# Designing a minibinder against 3-oxoacyl-[acyl-carrier protein] reductase

The target is 3-oxoacyl-[acyl-carrier protein] reductase from Enterobacterales.

Target sequence: MVNLTTTASEKIALVTGGSRGIGREIVLSLARDGVGYIGIHCGKNQEAARHVVTELRALNVEADIFTADFGNNAEQAALGLWEAFYNRLKDKGYNDVDILINCAGIAPSTSLIETTLNDYQAVMSVNVEAPFFLLKAAAPHINTGGRVINVSTVLTRVSDPQRAIYAASKGAINALTLSLAT

Starting binder: SVEEALKELIEKAIKEILEAPPFEDENGNIIEYPELFFRIEIEIKDGKVTVRVLRLNPGKREITLTA

Here is the predicted structure of the unmutated complex.
């Protein structure tokens, strides 16, 4: 029944921060590896995300854009993102997600002493709270053997005094991920 | 260039993650976890790019170094 020689993977992915930089390259790599549908999260600027969707459609990969501002009320933003994505899956006749990639993040240049409360809160909101609550919402709907990927820099192993709060935030999400994987 | 290196190494990292084999118990039976957890670590230093893929589920961990 299924034509295996021409069928792309039936896998379904959601990638946060998928419109530019590392996230864009991840999305394109998933598409080249035959992932069949990719939800692309971006913040407010959808123009870059539309270009990525155009590239994916040229590869015969279905994609949609989902906006969420993780810097403001991260729990509500992450839950809203998940609900919009999951509703879109149901509209397309899909059920659950196979690949969840947390790539959205911010890394302001600020030392420990110069970090303001606003810097601290923004970094913790985007880099820790959003992926935490996104995974919490998604977890019941990840297919068995689904992949959860957190993207970080090596700063958690190599000091950079101008990235103190960023490094702390990635350390927090790395510890959470390890706890969940046990 | 840094951009070309990132593209190549990210493609390899994604392929590694998508093709990761299942865990097995001591008798060779497949252990299916609800989720498989990975971390991608990216370092750019002095024009060189390194991408590490860490597989975090119990029983097996792998670190892939490329430059």
């Amino acid at each position: 029944m299924v034509n295996l020689t021409t069928t792309a993977s039936e896998k379904i992915a959601l990638v946060t921060g998928g419109s530019r930089g590392i996230g864009r390259e991840i999305v394109l790599s998933l598409a080249r590896d035959g992932v069949g549908y990719i939800g692309i999260h971006c913040g407010k600027n959808q123009e870059a995300a539309r270009h990525v969707v155009t590239e994916l459609r040229a590869l015969n990969v279905e994609a949609d854009i989902f906006t969420a501002d993780f810097g403001n009320n991260a729990e509500q933003a992450a839950l809203g993102l998940w609900e919009a994505f999951y509703n879109r899956l149901k509209d397309k006749g899909y059920n659950d997600v196979d690949i969840l990639i947390n790539c959205a993040g911010i890394a302001p240049s600020t030392s420990l002493i110069e970090t303001t409360l606003n810097d601290y809160q923004a970094v913790m909101s985007v880099n820790v709270e959003a992926p935490f609550f996104l995974l919490k919402a998604a977890a019941p709907h990840i297919n068995t053997g689904g992949r959860v990927i957190n993207v970080s820099t090596v700063l958690t192993r190599v000091s950079d005094p101008q990235r103190a709060i960023y490094a702390a935030s990635k350390g927090a999400i790395n510890a959470l991920t390890l706890s969940l994987a046990t | 260039s840094v951009e070309e290196a990132l593209k190549e190494l990210i493609e390899k990292a994604i392929k590694e993650i998508l093709e990761a084999p299942p865990f097995e118990d001591e008798n060779g039976n497949i252990i299916e976890y609800p989720e498989l957890f990975f971390r991608i670590e990216i370092e750019i230093k002095d024009g060189k790019v390194t991408v590490r893929v860490l597989r975090l589920n119990p029983g097996k961990r792998e670190i892939t170094l490329t430059a």

All structures and binding effects described here come from computation, not measurement.

## The binder's helix and first strand

Trial 1, I10E/E32K/R39M/I40V, is predicted to be highly damaging. Originally, binder helix residue Ile10 rests against the target's Ile22, Glu25 and Ile26, while strand residues Arg39 and Ile40 meet target Asn174 and Ile149, respectively. The variant cannot be placed reliably. A charge near the target's isoleucines and a shorter side chain at 40 are both plausible causes.

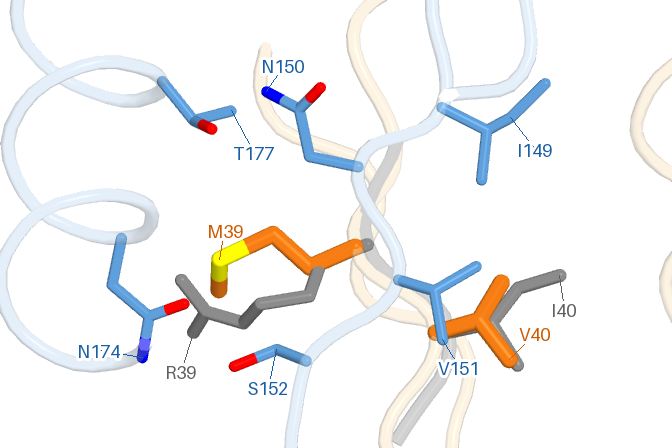
I40V and R39M near target Ile149 and Asn174, with old side chains gray, new ones orange and target residues blue. Here and below, any dashes link polar atoms that lie close in one sampled model; only those that persist from model to model count as bonds in the text.

In trial 2, Y33D/F37A is expected to hurt. Binder loop residue 33 keeps its backbone hydrogen bond to target Gly145. On the strand, Phe37 fills a largely hydrophobic patch formed by the target's Leu135, Val148, Thr177, Leu180 and Ala181. Alanine hardly reaches it, which probably explains the loss.

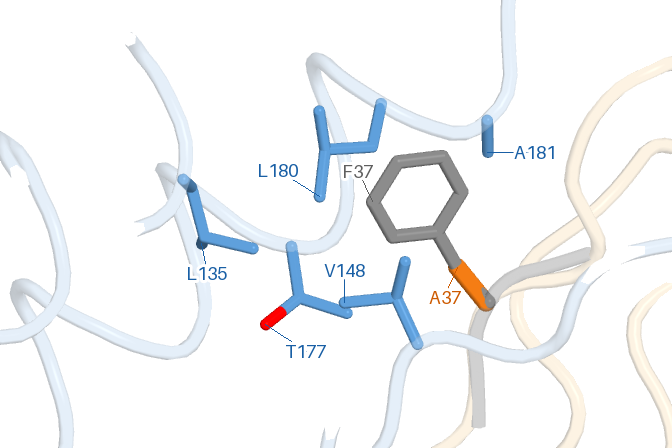
F37A beside target Leu135, Val148, Thr177, Leu180 and Ala181.

Trial 3 tries E11I/I42T, which is predicted to be very harmful. The binder's helix loses the salt bridge from Glu11 to target Arg32. On the strand, polar Thr42 gives up isoleucine's contact with target Ile22, along with backbone hydrogen bonds to target Ser152 and Val154. Either edit could be responsible.

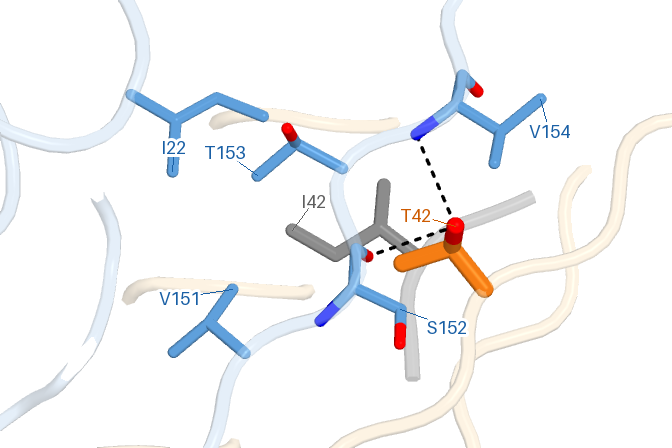
I42T near target Ile22 and Val151 through Val154.

R39Y/I42V, in trial 4, is predicted to be tolerated, with no real gain, so the starting binder remains the working design. Tyr39 spreads beyond target Asn174 onto Asn150, Ser152 and Thr177. Val42 loses the same backbone bonds as threonine but still touches target Ile22, suggesting that this nonpolar contact matters more.

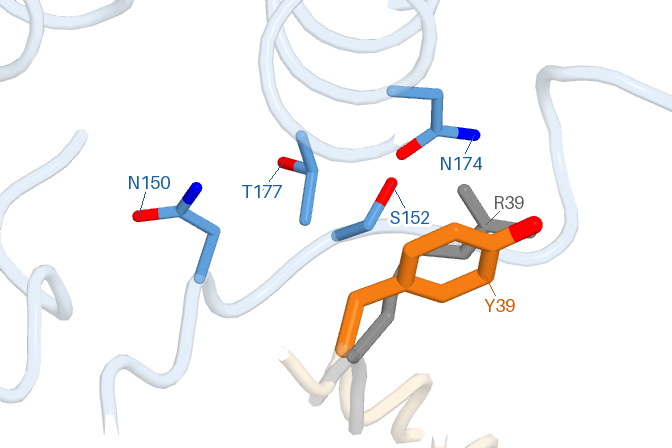
R39Y among target Asn150, Ser152, Asn174 and Thr177.

For trial 5, I14R/L36E/F38V/E41Q is expected to hurt badly. In the working design, binder Ile14 lies against the target's Ile26, Ser29 and Leu30. Binder Leu36 and Phe38 pair with the target's strand and cover its Arg147, with Phe38 also reaching Ile149. No dependable complex emerges, perhaps because the edits charge or shrink these hydrophobic side chains.

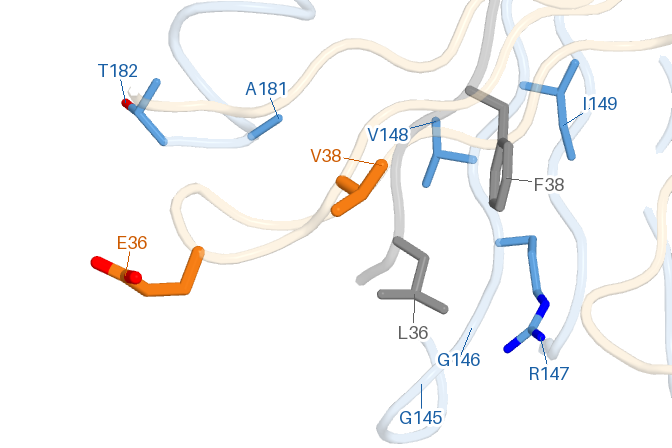
L36E and F38V laid onto the earlier design's pose, near target Gly145 through Ile149.

## The paired strands and neighboring loop

Trial 6, F37Q/R39S, is predicted to be harmful. Binder Ser39 forms a hydrogen bond to target Asn174, but Gln37 retains only Val148 and Ala181 of the target patch that phenylalanine covers. The new polar bond apparently cannot make up for the lost hydrophobic coverage.

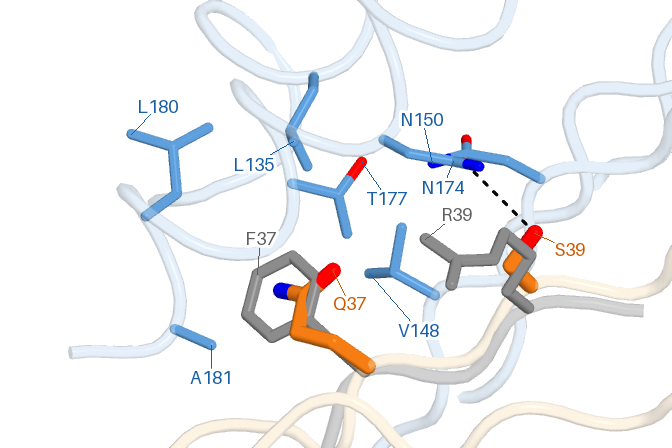
F37Q and R39S near target Leu135, Val148, Asn174 and Ala181.

The I40T/N57Y pair of trial 7 is predicted to be severely damaging. Binder Thr40 keeps its backbone bonds to target Asn150 and Ser152 but loses the side-chain contact with Ile149. On the binder's second strand, Tyr57 only grazes target Ala181, which asparagine contacts. Strand pairing at 40 may be insufficient without a hydrophobic side chain.

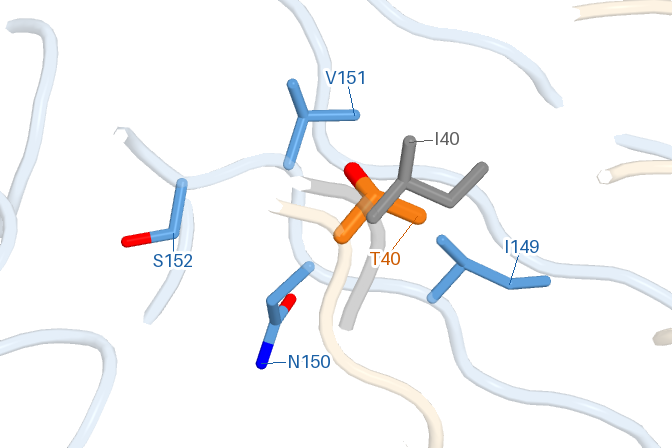
I40T beside target Ile149 through Ser152.

With I14N/F37E, trial 8 is expected to hurt greatly. The model finds no trustworthy binding position. Binder Ile14 normally covers target Ile26 and Leu30, and Phe37 the patch around target Leu135. Burying an amide and a carboxylate against these nonpolar surfaces would probably be costly.

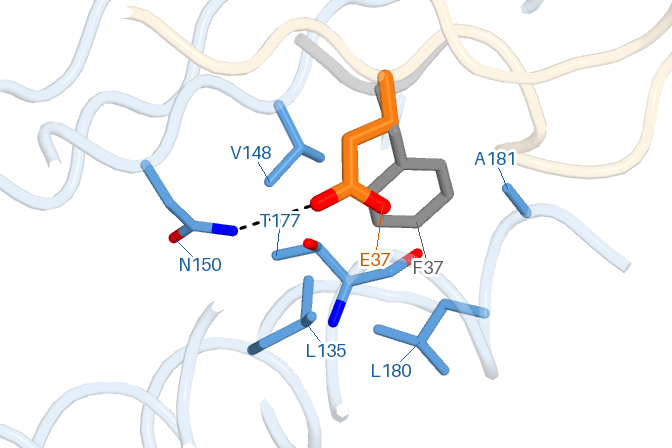
F37E facing target Leu135, Val148, Thr177 and Leu180.

In trial 9, P34D/R61H is predicted to be harmless but no improvement, and is not kept. Binder loop residue 34 holds target Gly145 through its backbone, which aspartate does as well as proline. Position 61, on the binder's third strand, has no lasting target contact with either side chain.

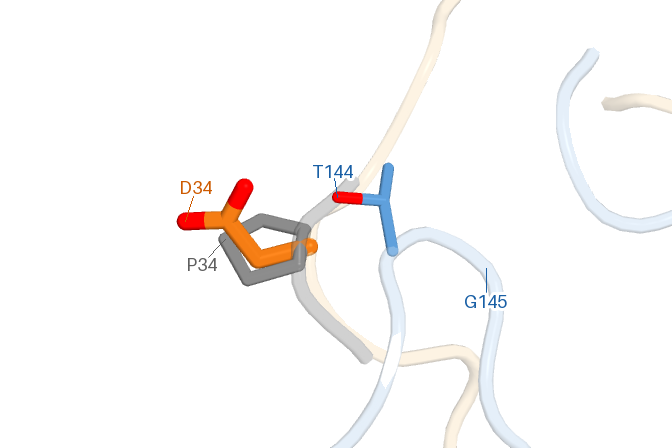
P34D next to target Thr144 and Gly145.

Trial 10 brings E35S/I40D, predicted to be very harmful. Binder Ser35 largely loses glutamate's contacts with target Ile142 and Val148. Asp40, like threonine, keeps its backbone bonds but lets go of target Ile149, and the binder's Ile42 loses its bond to target Ser152. A charge in this hydrophobic spot likely contributes.

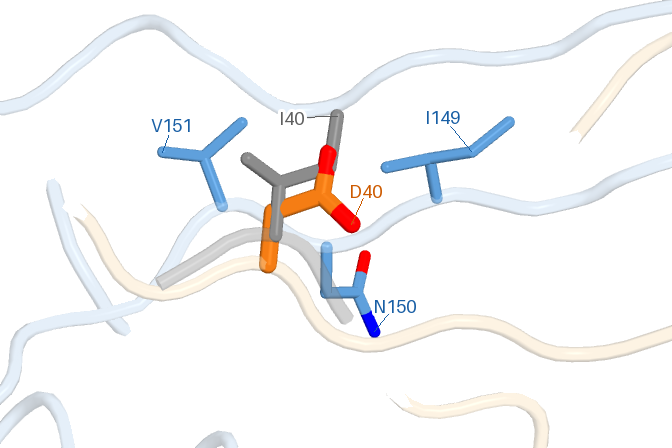
I40D beside target Ile149, Asn150 and Val151.

## The Leu135 patch and its surroundings

F37L/N57W is predicted to be tolerated in trial 11, leaving the working design unchanged. Binder Leu37 keeps target Val148 and Thr177 and adds Leu178, while losing Leu135, Leu180 and Ala181. A sizeable hydrophobe thus seems adequate here. Binder Trp57 preserves the contact with target Ala181, so bulk at 57 is unlikely to explain trial 7 by itself.

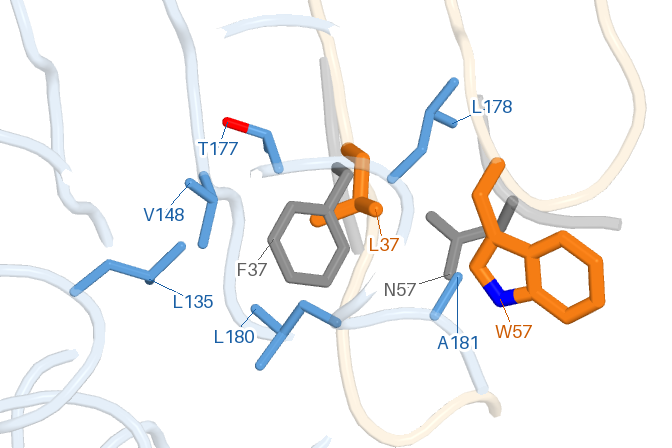
F37L and N57W near target Val148, Thr177, Leu178 and Ala181.

Trial 12, F37W/I42V, is expected to help and becomes the working design. Binder Trp37 meets the same target residues as phenylalanine, with a larger ring that may fill the patch better. Val42 keeps target Ile22, and binder Glu41 settles against target Ser152 and Thr153. Since I42V was part of a neutral pair in trial 4, tryptophan is the likelier contributor, though it is not tested alone.

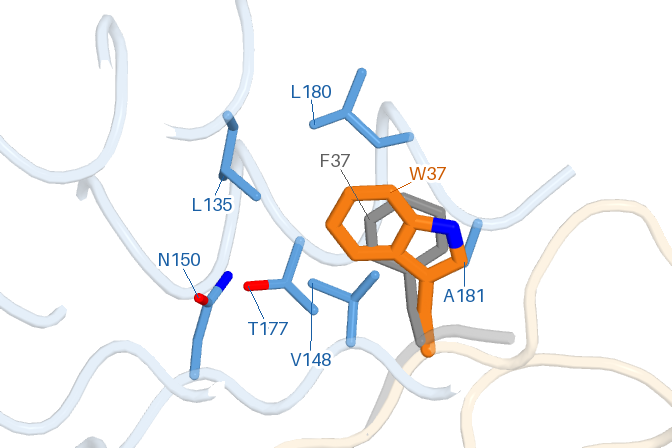
F37W against target Leu135, Val148, Thr177, Leu180 and Ala181.

## Contacts around Arg32 and Arg147

In trial 13, E11D/P22D/Y33V/E35I is predicted to be advantageous, and all four edits carry forward. Binder Glu11 has only a marginal contact in the working design, whereas Asp11 forms a salt bridge with target Arg32 and a hydrogen bond to Ser29. Binder Ile35 keeps target Val148 and trades Gly146 for Ile142, a good hydrophobic match. Binder Val33 retains the backbone bond to target Gly145, and binder loop position 22 has no steady contact either way. The edits at 11 and 35 offer plausible explanations, but neither is isolated.

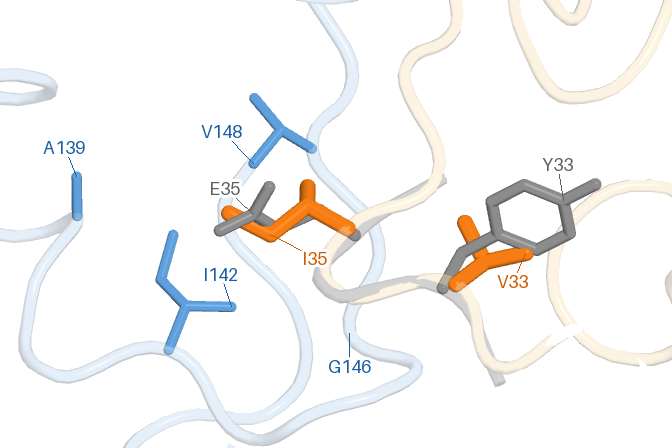
E35I and Y33V near target Ala139, Ile142, Gly146 and Val148.

F23P/L36F, trial 14, is predicted to be helpful and joins the working design. Like leucine, binder Phe36 lies against target Gly145 and Arg147 and makes backbone bonds to Gly146 and Val148. Binder position 23 still has no steady target contact. The contacts do not explain the gain, though an aromatic ring suits arginine and proline might stiffen the loop.

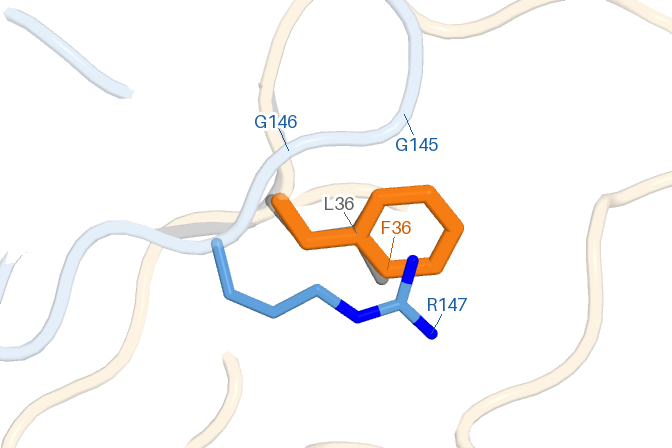
L36F beside target Gly145, Gly146 and Arg147.

Trial 15 combines I17K/I35T/F36E/I40H and is expected to hurt severely. The variant has no credible docked arrangement. In the working design, the binder's Ile17, Ile35, Phe36 and Ile40 together cover target Ile142 and the stretch from Arg147 to Ile149. Making them all polar or charged probably dismantles that hydrophobic seal.

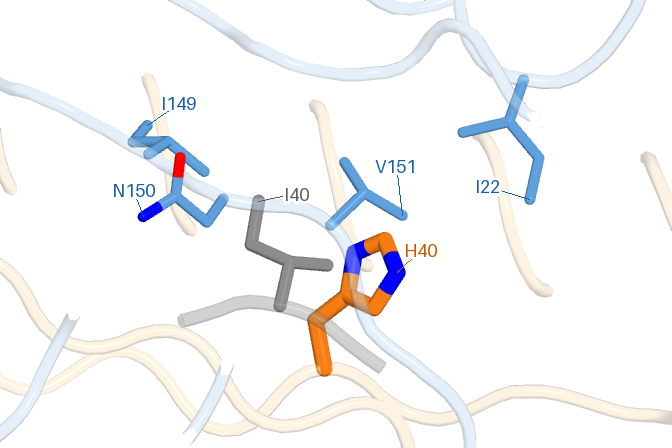
I40H near target Ile22, Ile149, Asn150 and Val151.

In trial 16, D11R/W37F is predicted to be damaging. Binder Arg11 replaces the salt bridge with a positive charge close to target Arg32. Phe37 regains target Thr177 but loses Leu135 and the hydrogen bond that tryptophan makes, in this working design, to the target's Leu180 backbone. Both changes could contribute.

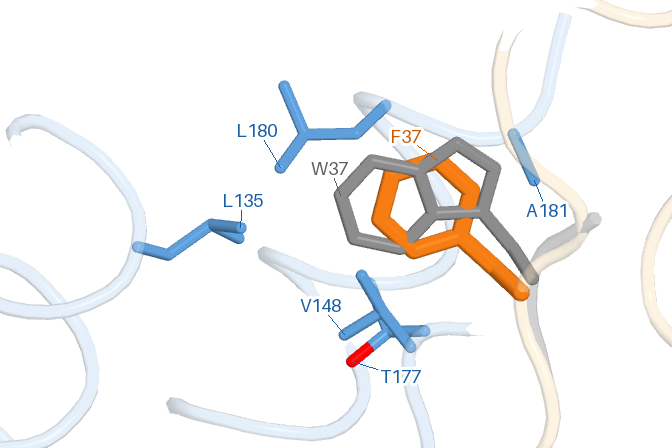
W37F beside target Leu135, Val148, Thr177, Leu180 and Ala181.

## What this target wants from a binder

The best design comes from trial 14 and carries E11D/P22D/F23P/Y33V/E35I/L36F/F37W/I42V. It is predicted to bind far better than the start, with a confidently modelled interface.

Final binder: SVEEALKELIDKAIKEILEAPDPEDENGNIIEVPIFWFRIEVEIKDGKVTVRVLRLNPGKREITLTA

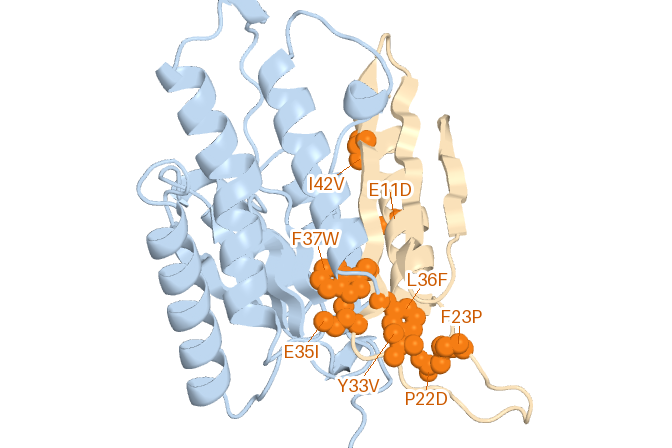
The final complex, with the target pale blue, the binder pale orange and side chains that differ from the start as orange spheres.

The predictions favor a binder strand paired with the target from Gly146 to Ser152 and lined with hydrophobic side chains. Binder position 37 needs a large one for the target's Leu135 patch, with tryptophan in the best design. Ile35, Phe36, Phe38 and Ile40 cover target Ile142 and Arg147 through Ile149, while valine or isoleucine at 42 reaches target Ile22. Keep Ile40, since every variant replacing it fares far worse, although always alongside other edits.

On the binder's helix, the predictions favor hydrophobes at 10, 14 and 17, plus aspartate at 11 facing target Arg32. Binder positions 33, 34, 39, 57 and 61 appear more flexible. Avoid small or polar residues at 37, polar or charged replacements elsewhere on the hydrophobic face, and a positive charge at 11.